# Mutations in a nanobody designed against a Prevotellaceae DUF6794 domain-containing protein

Target, a DUF6794 domain-containing protein from Prevotellaceae (possibly one domain of it): MARCPKTAAEAFKRLDKRLSEGEKKAIRDAEDMVEFHFSLGLWIRNYWIHTGERENLESLLKDVGEPEFLIGDMASSAILDAYQKHLKE

Starting nanobody, numbered sequentially rather than by an antibody scheme: QVQLVESGGGSVQAGGSLRLSCAASGSTSSIDAYGWFRQAPGKEREGVAALDKRDGSTYYANSVKGRFTVSLDNAKNTVYLQMNSLKPEDTALYYCAAVEVTEPVVSSKSAIKYWGQGTQVTVSA

Predicted starting complex, target first:
Amino acid sequence: MARCPKTAAEAFKRLDKRLSEGEKKAIRDAEDMVEFHFSLGLWIRNYWIHTGERENLESLLKDVGEPEFLIGDMASSAILDAYQKHLKE
Amino acid sequence: QVQLVESGGGSVQAGGSLRLSCAASGSTSSIDAYGWFRQAPGKEREGVAALDKRDGSTYYANSVKGRFTVSLDNAKNTVYLQMNSLKPEDTALYYCAAVEVTEPVVSSKSAIKYWGQGTQVTVSA
Repeated sequence: MARCPKTAAEAFKRLDKRLSEGEKKAIRDAEDMVEFHFSLGLWIRNYWIHTGERENLESLLKDVGEPEFLIGDMASSAILDAYQKHLKE
Repeated sequence: QVQLVESGGGSVQAGGSLRLSCAASGSTSSIDAYGWFRQAPGKEREGVAALDKRDGSTYYANSVKGRFTVSLDNAKNTVYLQMNSLKPEDTALYYCAAVEVTEPVVSSKSAIKYWGQGTQVTVSA
């Protein structure tokens, strides 16, 4: 199994499993995402984005609705924003 | 151990600029990211800006985007916050923070290992 998930569904499943209900509530209710870039966003960058699994990352970003031209420093922001949307559904 | 020392705070009129500095010393090679937080009277401490040391990416609170810029001078281990177009709402005690992350955590308190003591920024109308 690749370290970087290929789809939004798999990414969100992994996050849902790792995070507590309190942590998910904090993300769901946040007005501003900057604080998560100190924590979960950094973890995502270290373990999913900087892993060298470019094909998987491109697939994930397309699936969250962010075309591959946003790859780079916008990738973790796109994933976090999509996860917040997922938690609100 | 890492120590963070902020400087550059002060009083300024609305529309003005200030540049905050945060000198990091000690075992800084383990730091993954630096950031700035602020706390206004009667409010909770809030994130302002973050800089990922590994790839140089930056992140900003919505209220400061386009006005504030975070940067890092690796040679000096000094993080800066350039604050332009200051508003009275920016009045707060500003803290530098350093992050070491090994687990997927959401709380900034859990991820932030080192805090500075803060520098006051006061913006008058």

All structures and binding effects described here are computed estimates that only experiments could confirm.

## Round 1: D55V + Y59F

In CDR2 of the starting design, the first baseline, D55 hydrogen-bonds to target H50, while Y59 rests on target H37 and R45 and hydrogen-bonds to R45 and S76. Mutating them to valine and phenylalanine is predicted to be tolerated, with no clear gain, so the baseline stays. The hydrogen bonds disappear, but F59 lies against target H37, R45 and D73. The retained ring, and new contacts elsewhere with target F38, may offset the loss.

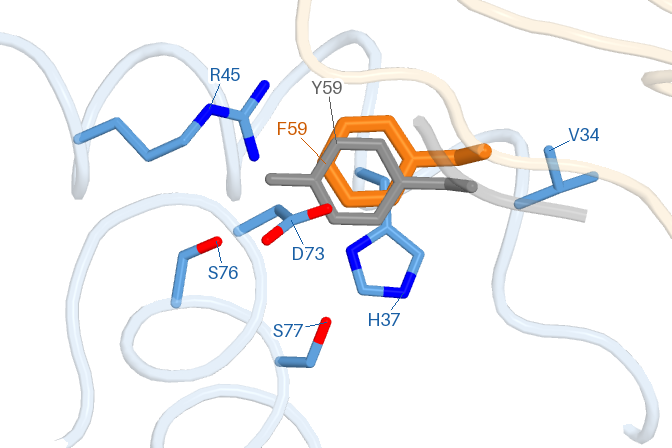
Y59F near target H37, R45, D73 and S76, with the old side chain gray, the new one orange and target residues blue. Only one of the repeated predictions is pictured each time, with dashes for its possible hydrogen bonds; a bond that most other predictions lack is treated as absent in the text.

## Round 2: G35L

Leucine replaces G35 of CDR1, which grazes target F38. The mutation is predicted to be damaging, with some doubt, and is dropped. No reliable binding pose emerges, perhaps because there is little room beside F38.

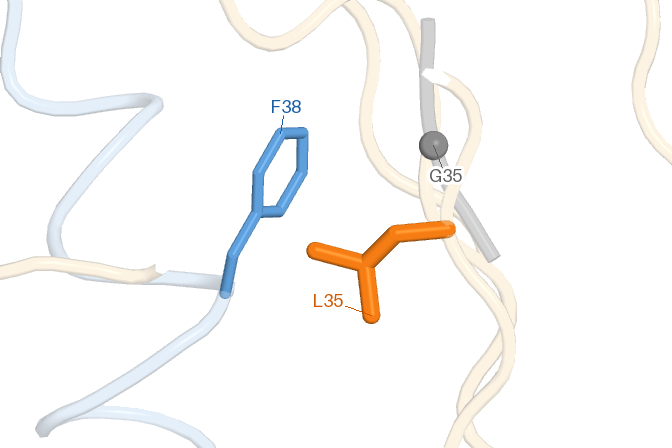
G35L beside target F38.

## Round 3: T102D

T102 in CDR3, in faint contact with target W43 and Y47, becomes aspartate. This is predicted to be strongly advantageous and sets a new baseline. D102 only brushes target Y47, so the contacts do not explain the gain.

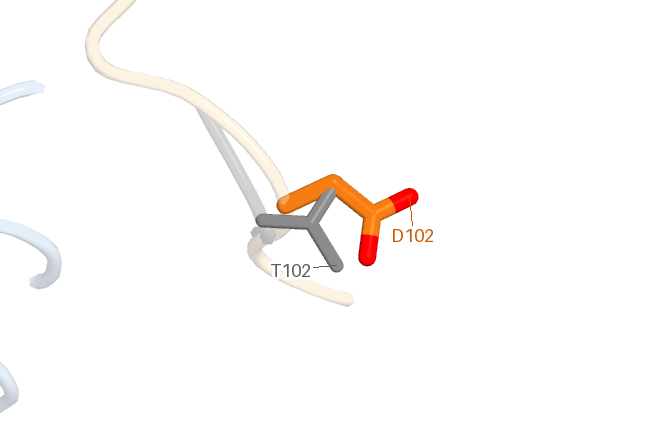
T102D, with no target residue close enough to draw.

## Round 4: Y59R

Arginine takes the place of Y59, whose target partners are H37, R45 and S76. Predicted to be severely damaging, the mutation is discarded. The complex cannot be modelled with confidence, plausibly because the ring is gone and a positive charge would face target R45.

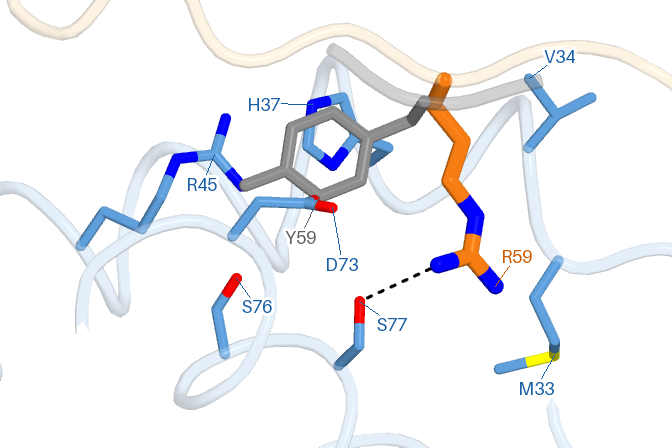
Y59R among target H37, R45, D73 and S76.

## Round 5: D52Y

D52 in CDR2 lies against target R45 and forms a salt bridge with it. Tyrosine here is predicted to be damaging and is not kept. Y52 touches target L42, R45 and H50 and hydrogen-bonds to N46, while binder D55 leaves H50 to pair with R45. The added contacts apparently cannot replace the original charge pairing.

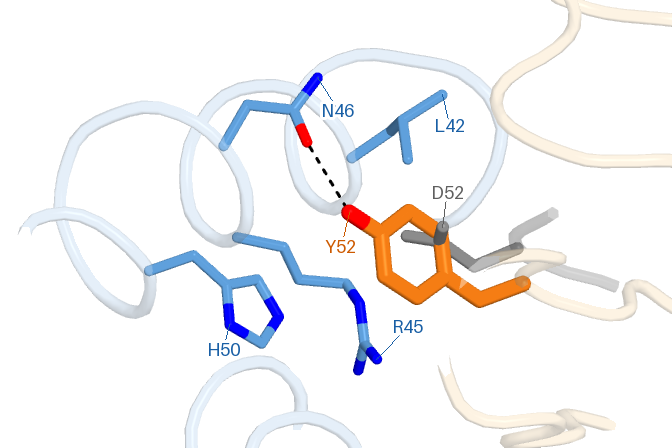
D52Y with target L42, R45, N46 and H50.

## Round 6: D52S + S107L

Serine replaces D52, the partner of target R45, and leucine replaces S107 of CDR3, which lightly touches target S39. Together they are predicted to be highly damaging, and neither is retained. No dependable pose is found. The missing charge, the added bulk or both could be responsible.

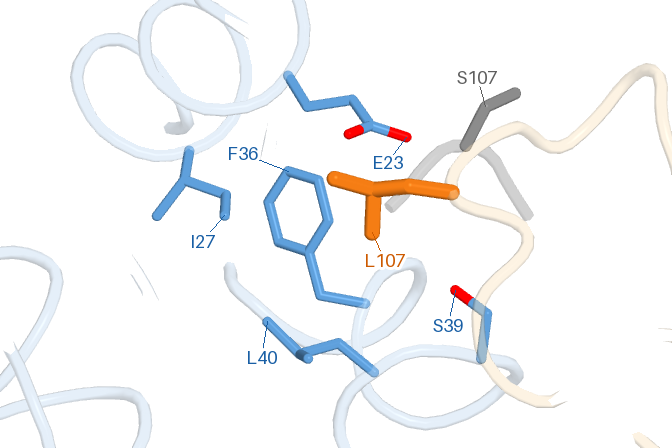
S107L with target E23, I27, F36, S39 and L40.

## Round 7: D52V

Binder D52, salt-bridged to target R45, now becomes valine. The change is predicted to be severely damaging, so aspartate stays. There is no reliable pose, but valine, like tyrosine and serine, cannot balance arginine's charge, which suggests that the carboxylate matters.

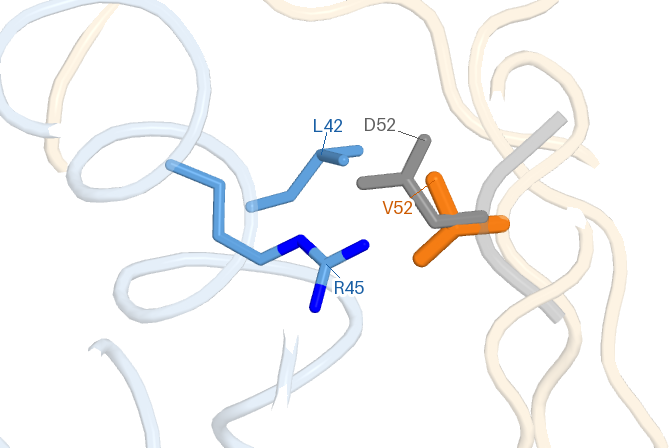
D52V near target L42 and R45.

## Round 8: Y59S

Y59, whose ring covers target H37 and R45, is mutated to serine. This is predicted to be strongly damaging and is set aside. The nanobody cannot be placed confidently. Since phenylalanine is accommodated in round 1 whereas arginine and serine are not, the ring probably matters more than the hydroxyl.

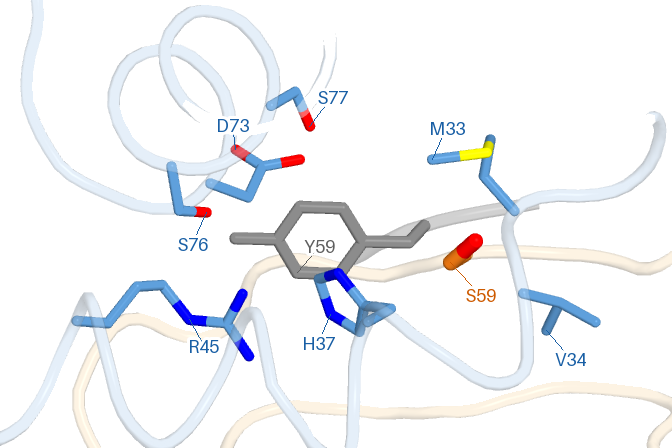
Y59S among target H37, R45, D73 and S76.

## Round 9: E103V + S108A

In CDR3, E103 skims target W43 and S108 sits against target E35. Their replacement by valine and alanine is predicted to be advantageous, and both join the baseline. V103 has no stable target contact, A108 reaches target F38 as well as E35, and binder R54 settles against target N46. A methyl group may suit F38 better than a polar side chain, although neither mutation is tested alone.

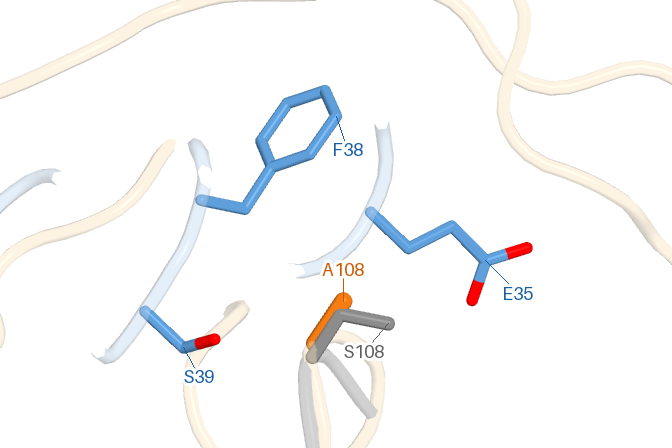
S108A with target E35, F38 and S39.

## Round 10: R54M

Methionine is substituted for R54 of CDR2, which rests on target N46 and hydrogen-bonds to it. The substitution is predicted to be highly damaging, and the baseline stands. M54 lies on target H50 instead, and binder I112 loses target F38. This polar patch likely favors a hydrogen-bond donor, which the methionine side chain lacks.

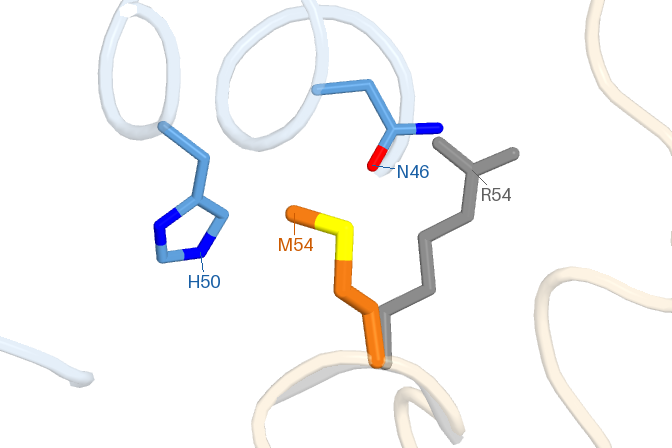
R54M near target N46 and H50.

## Round 11: D55S

D55, which touches and hydrogen-bonds to target H50, is shortened to serine. The mutation is predicted to be damaging and is not adopted. S55 scarcely reaches H50, and binder R54 shifts its packing from target N46 to H50. The lost bond may contribute, but D55V also loses it in the tolerated pair of round 1, so its value seems to depend on context.

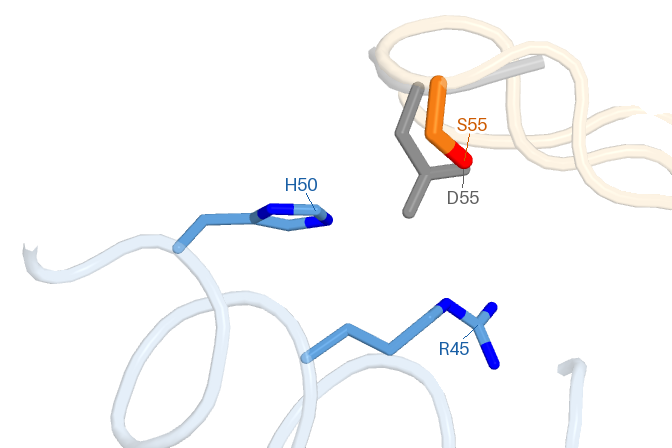
D55S near target R45 and H50.

## Round 12: P104E

P104 of CDR3 sits against target W43. Glutamate in its place is predicted to be severely damaging, so proline remains. E104 makes only glancing contact with target R18. Binder V103 gains contacts with target W43 and Y47, but binder V106 loses its packing against target E23 and its backbone bond to S39. Proline probably both covers the tryptophan and holds the loop in shape.

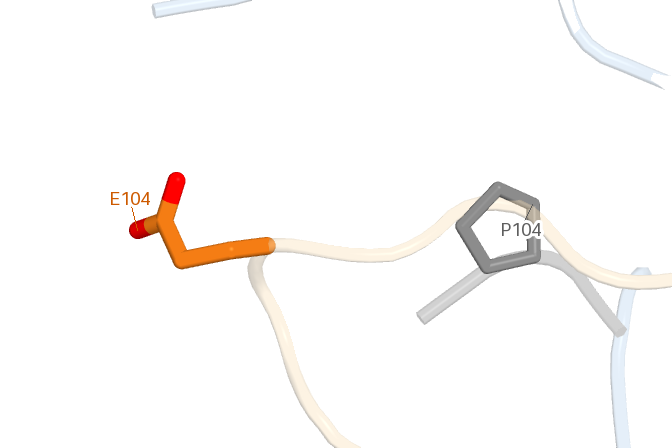
P104E, with the old binder laid onto the new pose and no target residue close enough to draw.

## Round 13: A33L

A33 in CDR1, just within reach of target L42, is enlarged to leucine. Predicted to be advantageous, this mutation is carried forward. L33 presses against both target F38 and L42, and likely fills hydrophobic space that alanine leaves open.

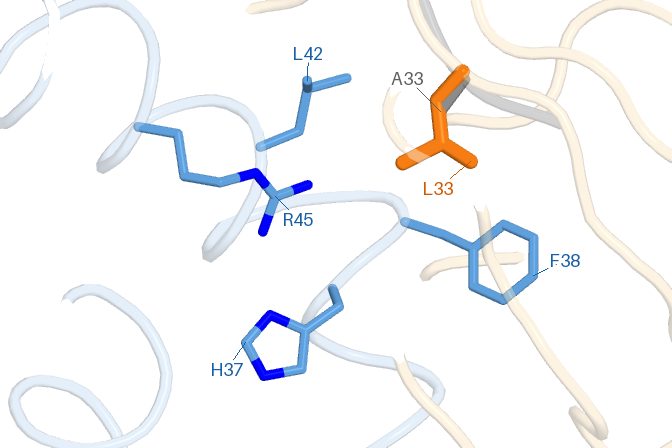
A33L with target H37, F38, L42 and R45.

## Round 14: G35M

Binder G35, at the edge of target F38, becomes methionine. The change is predicted to be strongly damaging and is rejected. As with leucine, no trustworthy pose results, suggesting that even a flexible side chain of this size crowds F38.

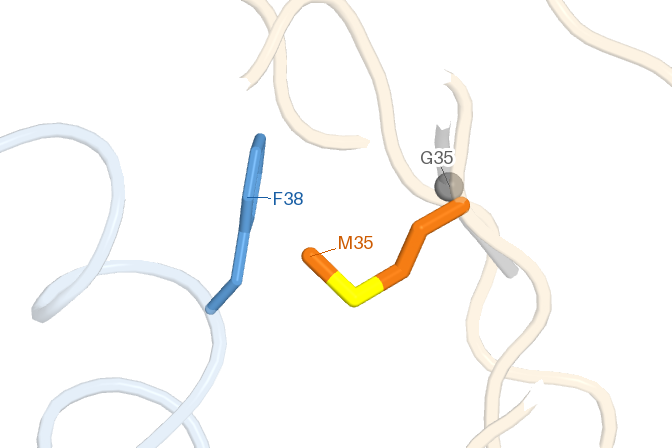
G35M beside target F38.

## Round 15: S57D + S107I

S57 of CDR2 lies against target D73, and S107 of CDR3 grazes target S39. Changing them to aspartate and isoleucine is predicted to be highly damaging, and both serines stay. D57 brings a negative charge close to that of D73. I107 gains contacts with target E23, I27 and F36, but binder V105 loses its backbone bond to target L40. Repulsion and loop displacement are both plausible causes, and this pair cannot separate them.

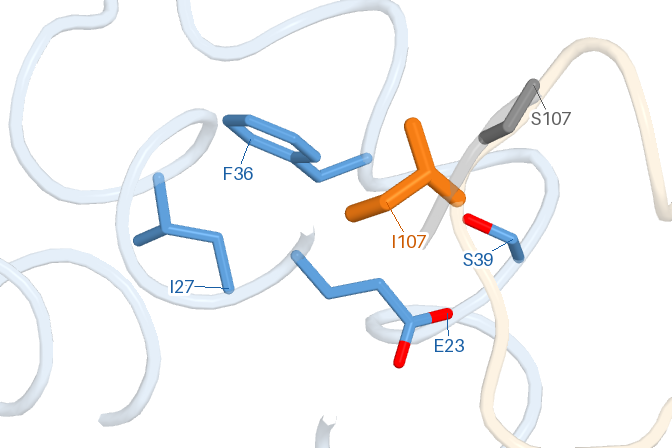
S107I with target E23, I27, F36 and S39.

## Round 16: L33G + E100Y

Glycine replaces L33, which contacts target F38 and L42, and tyrosine replaces E100 of CDR3, which has no consistent target partner. The pair is predicted to be damaging, leaving the baseline unchanged. G33 hardly reaches L42, and Y100 finds no steady partner either. Lost hydrophobic packing is the likelier cause, in line with round 13, though Y100 may contribute.

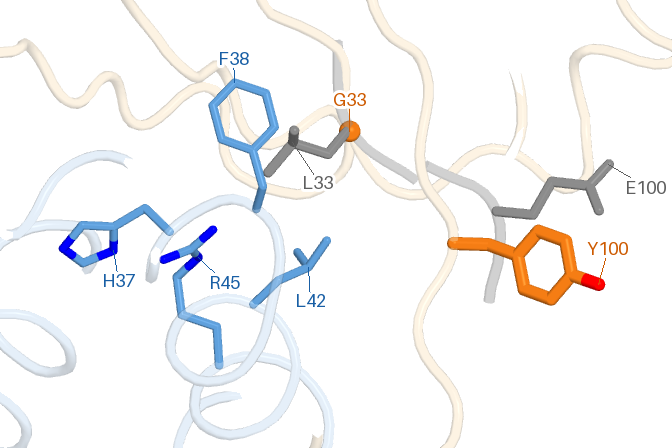
L33G + E100Y with target H37, F38, L42 and R45.

## Round 17: V105S

V105 in CDR3 shares a backbone-to-backbone hydrogen bond with target L40. Serine here is predicted to be tolerated, an essentially neutral change that is not carried forward. S105 keeps that bond and adds one from its backbone to target S39, so this position appears to act mainly through its main chain.

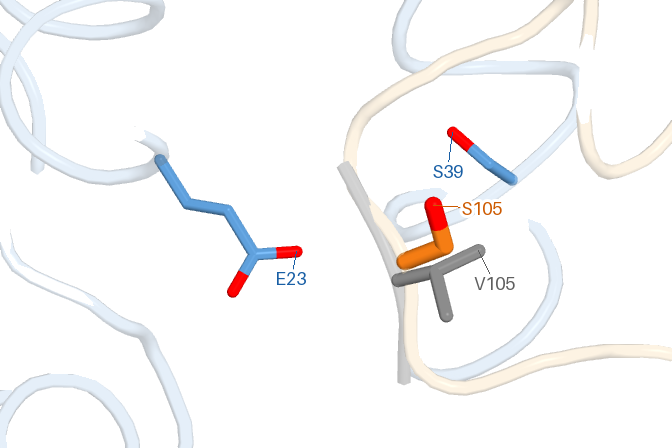
V105S near target E23 and S39.

## The design with A33L + T102D + E103V + S108A

The best design overall has this sequence: QVQLVESGGGSVQAGGSLRLSCAASGSTSSIDLYGWFRQAPGKEREGVAALDKRDGSTYYANSVKGRFTVSLDNAKNTVYLQMNSLKPEDTALYYCAAVEVDVPVVSAKSAIKYWGQGTQVTVSA

Relative to the start, its four mutations together are predicted to be strongly advantageous, and its interface is modelled with confidence.

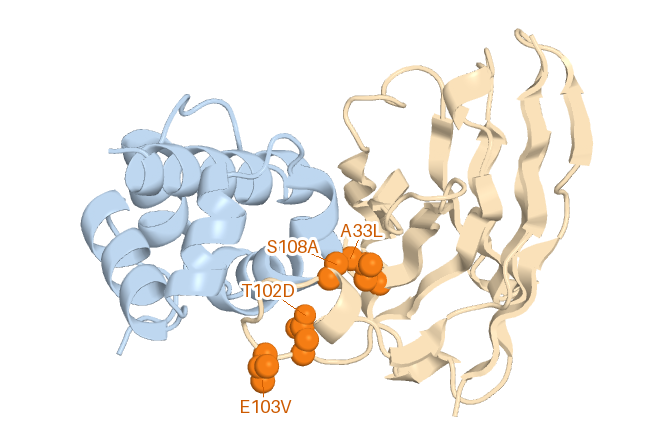
The final complex, with the target pale blue, the binder pale orange and the side chains that differ from the start as orange spheres.

## What the target asks of a binder

The predictions favor close hydrophobic cover of target F38 and L42. Binder L33 and V99 touch both, and binder F37, A50, A108 and I112 also surround F38. Size has to match the space: leucine is favored at binder position 33, but glycine at 35.

In CDR2, they favor aspartate at 52 to pair with target R45, an aromatic ring at 59 against target H37 and R45, and arginine at 54 near target N46 and H50. Aspartate at 55 is preferred to serine, though it may not be indispensable.

In CDR3, they favor proline at 104 against target W43 and a loop shape that preserves the backbone bonds from binder 105 and 106 to target L40, E23 and S39. Position 105 accepts valine or serine. Aspartate at 102 is strongly preferred to threonine for unclear reasons, although it touches target L42 in the final model.

The predictions disfavor bulk at binder position 35 and loss of the charge at 52, the ring at 59 or the proline at 104. An acid at 57, facing target D73, and large hydrophobic residues at 107 also look best avoided, though that evidence comes only from paired mutations.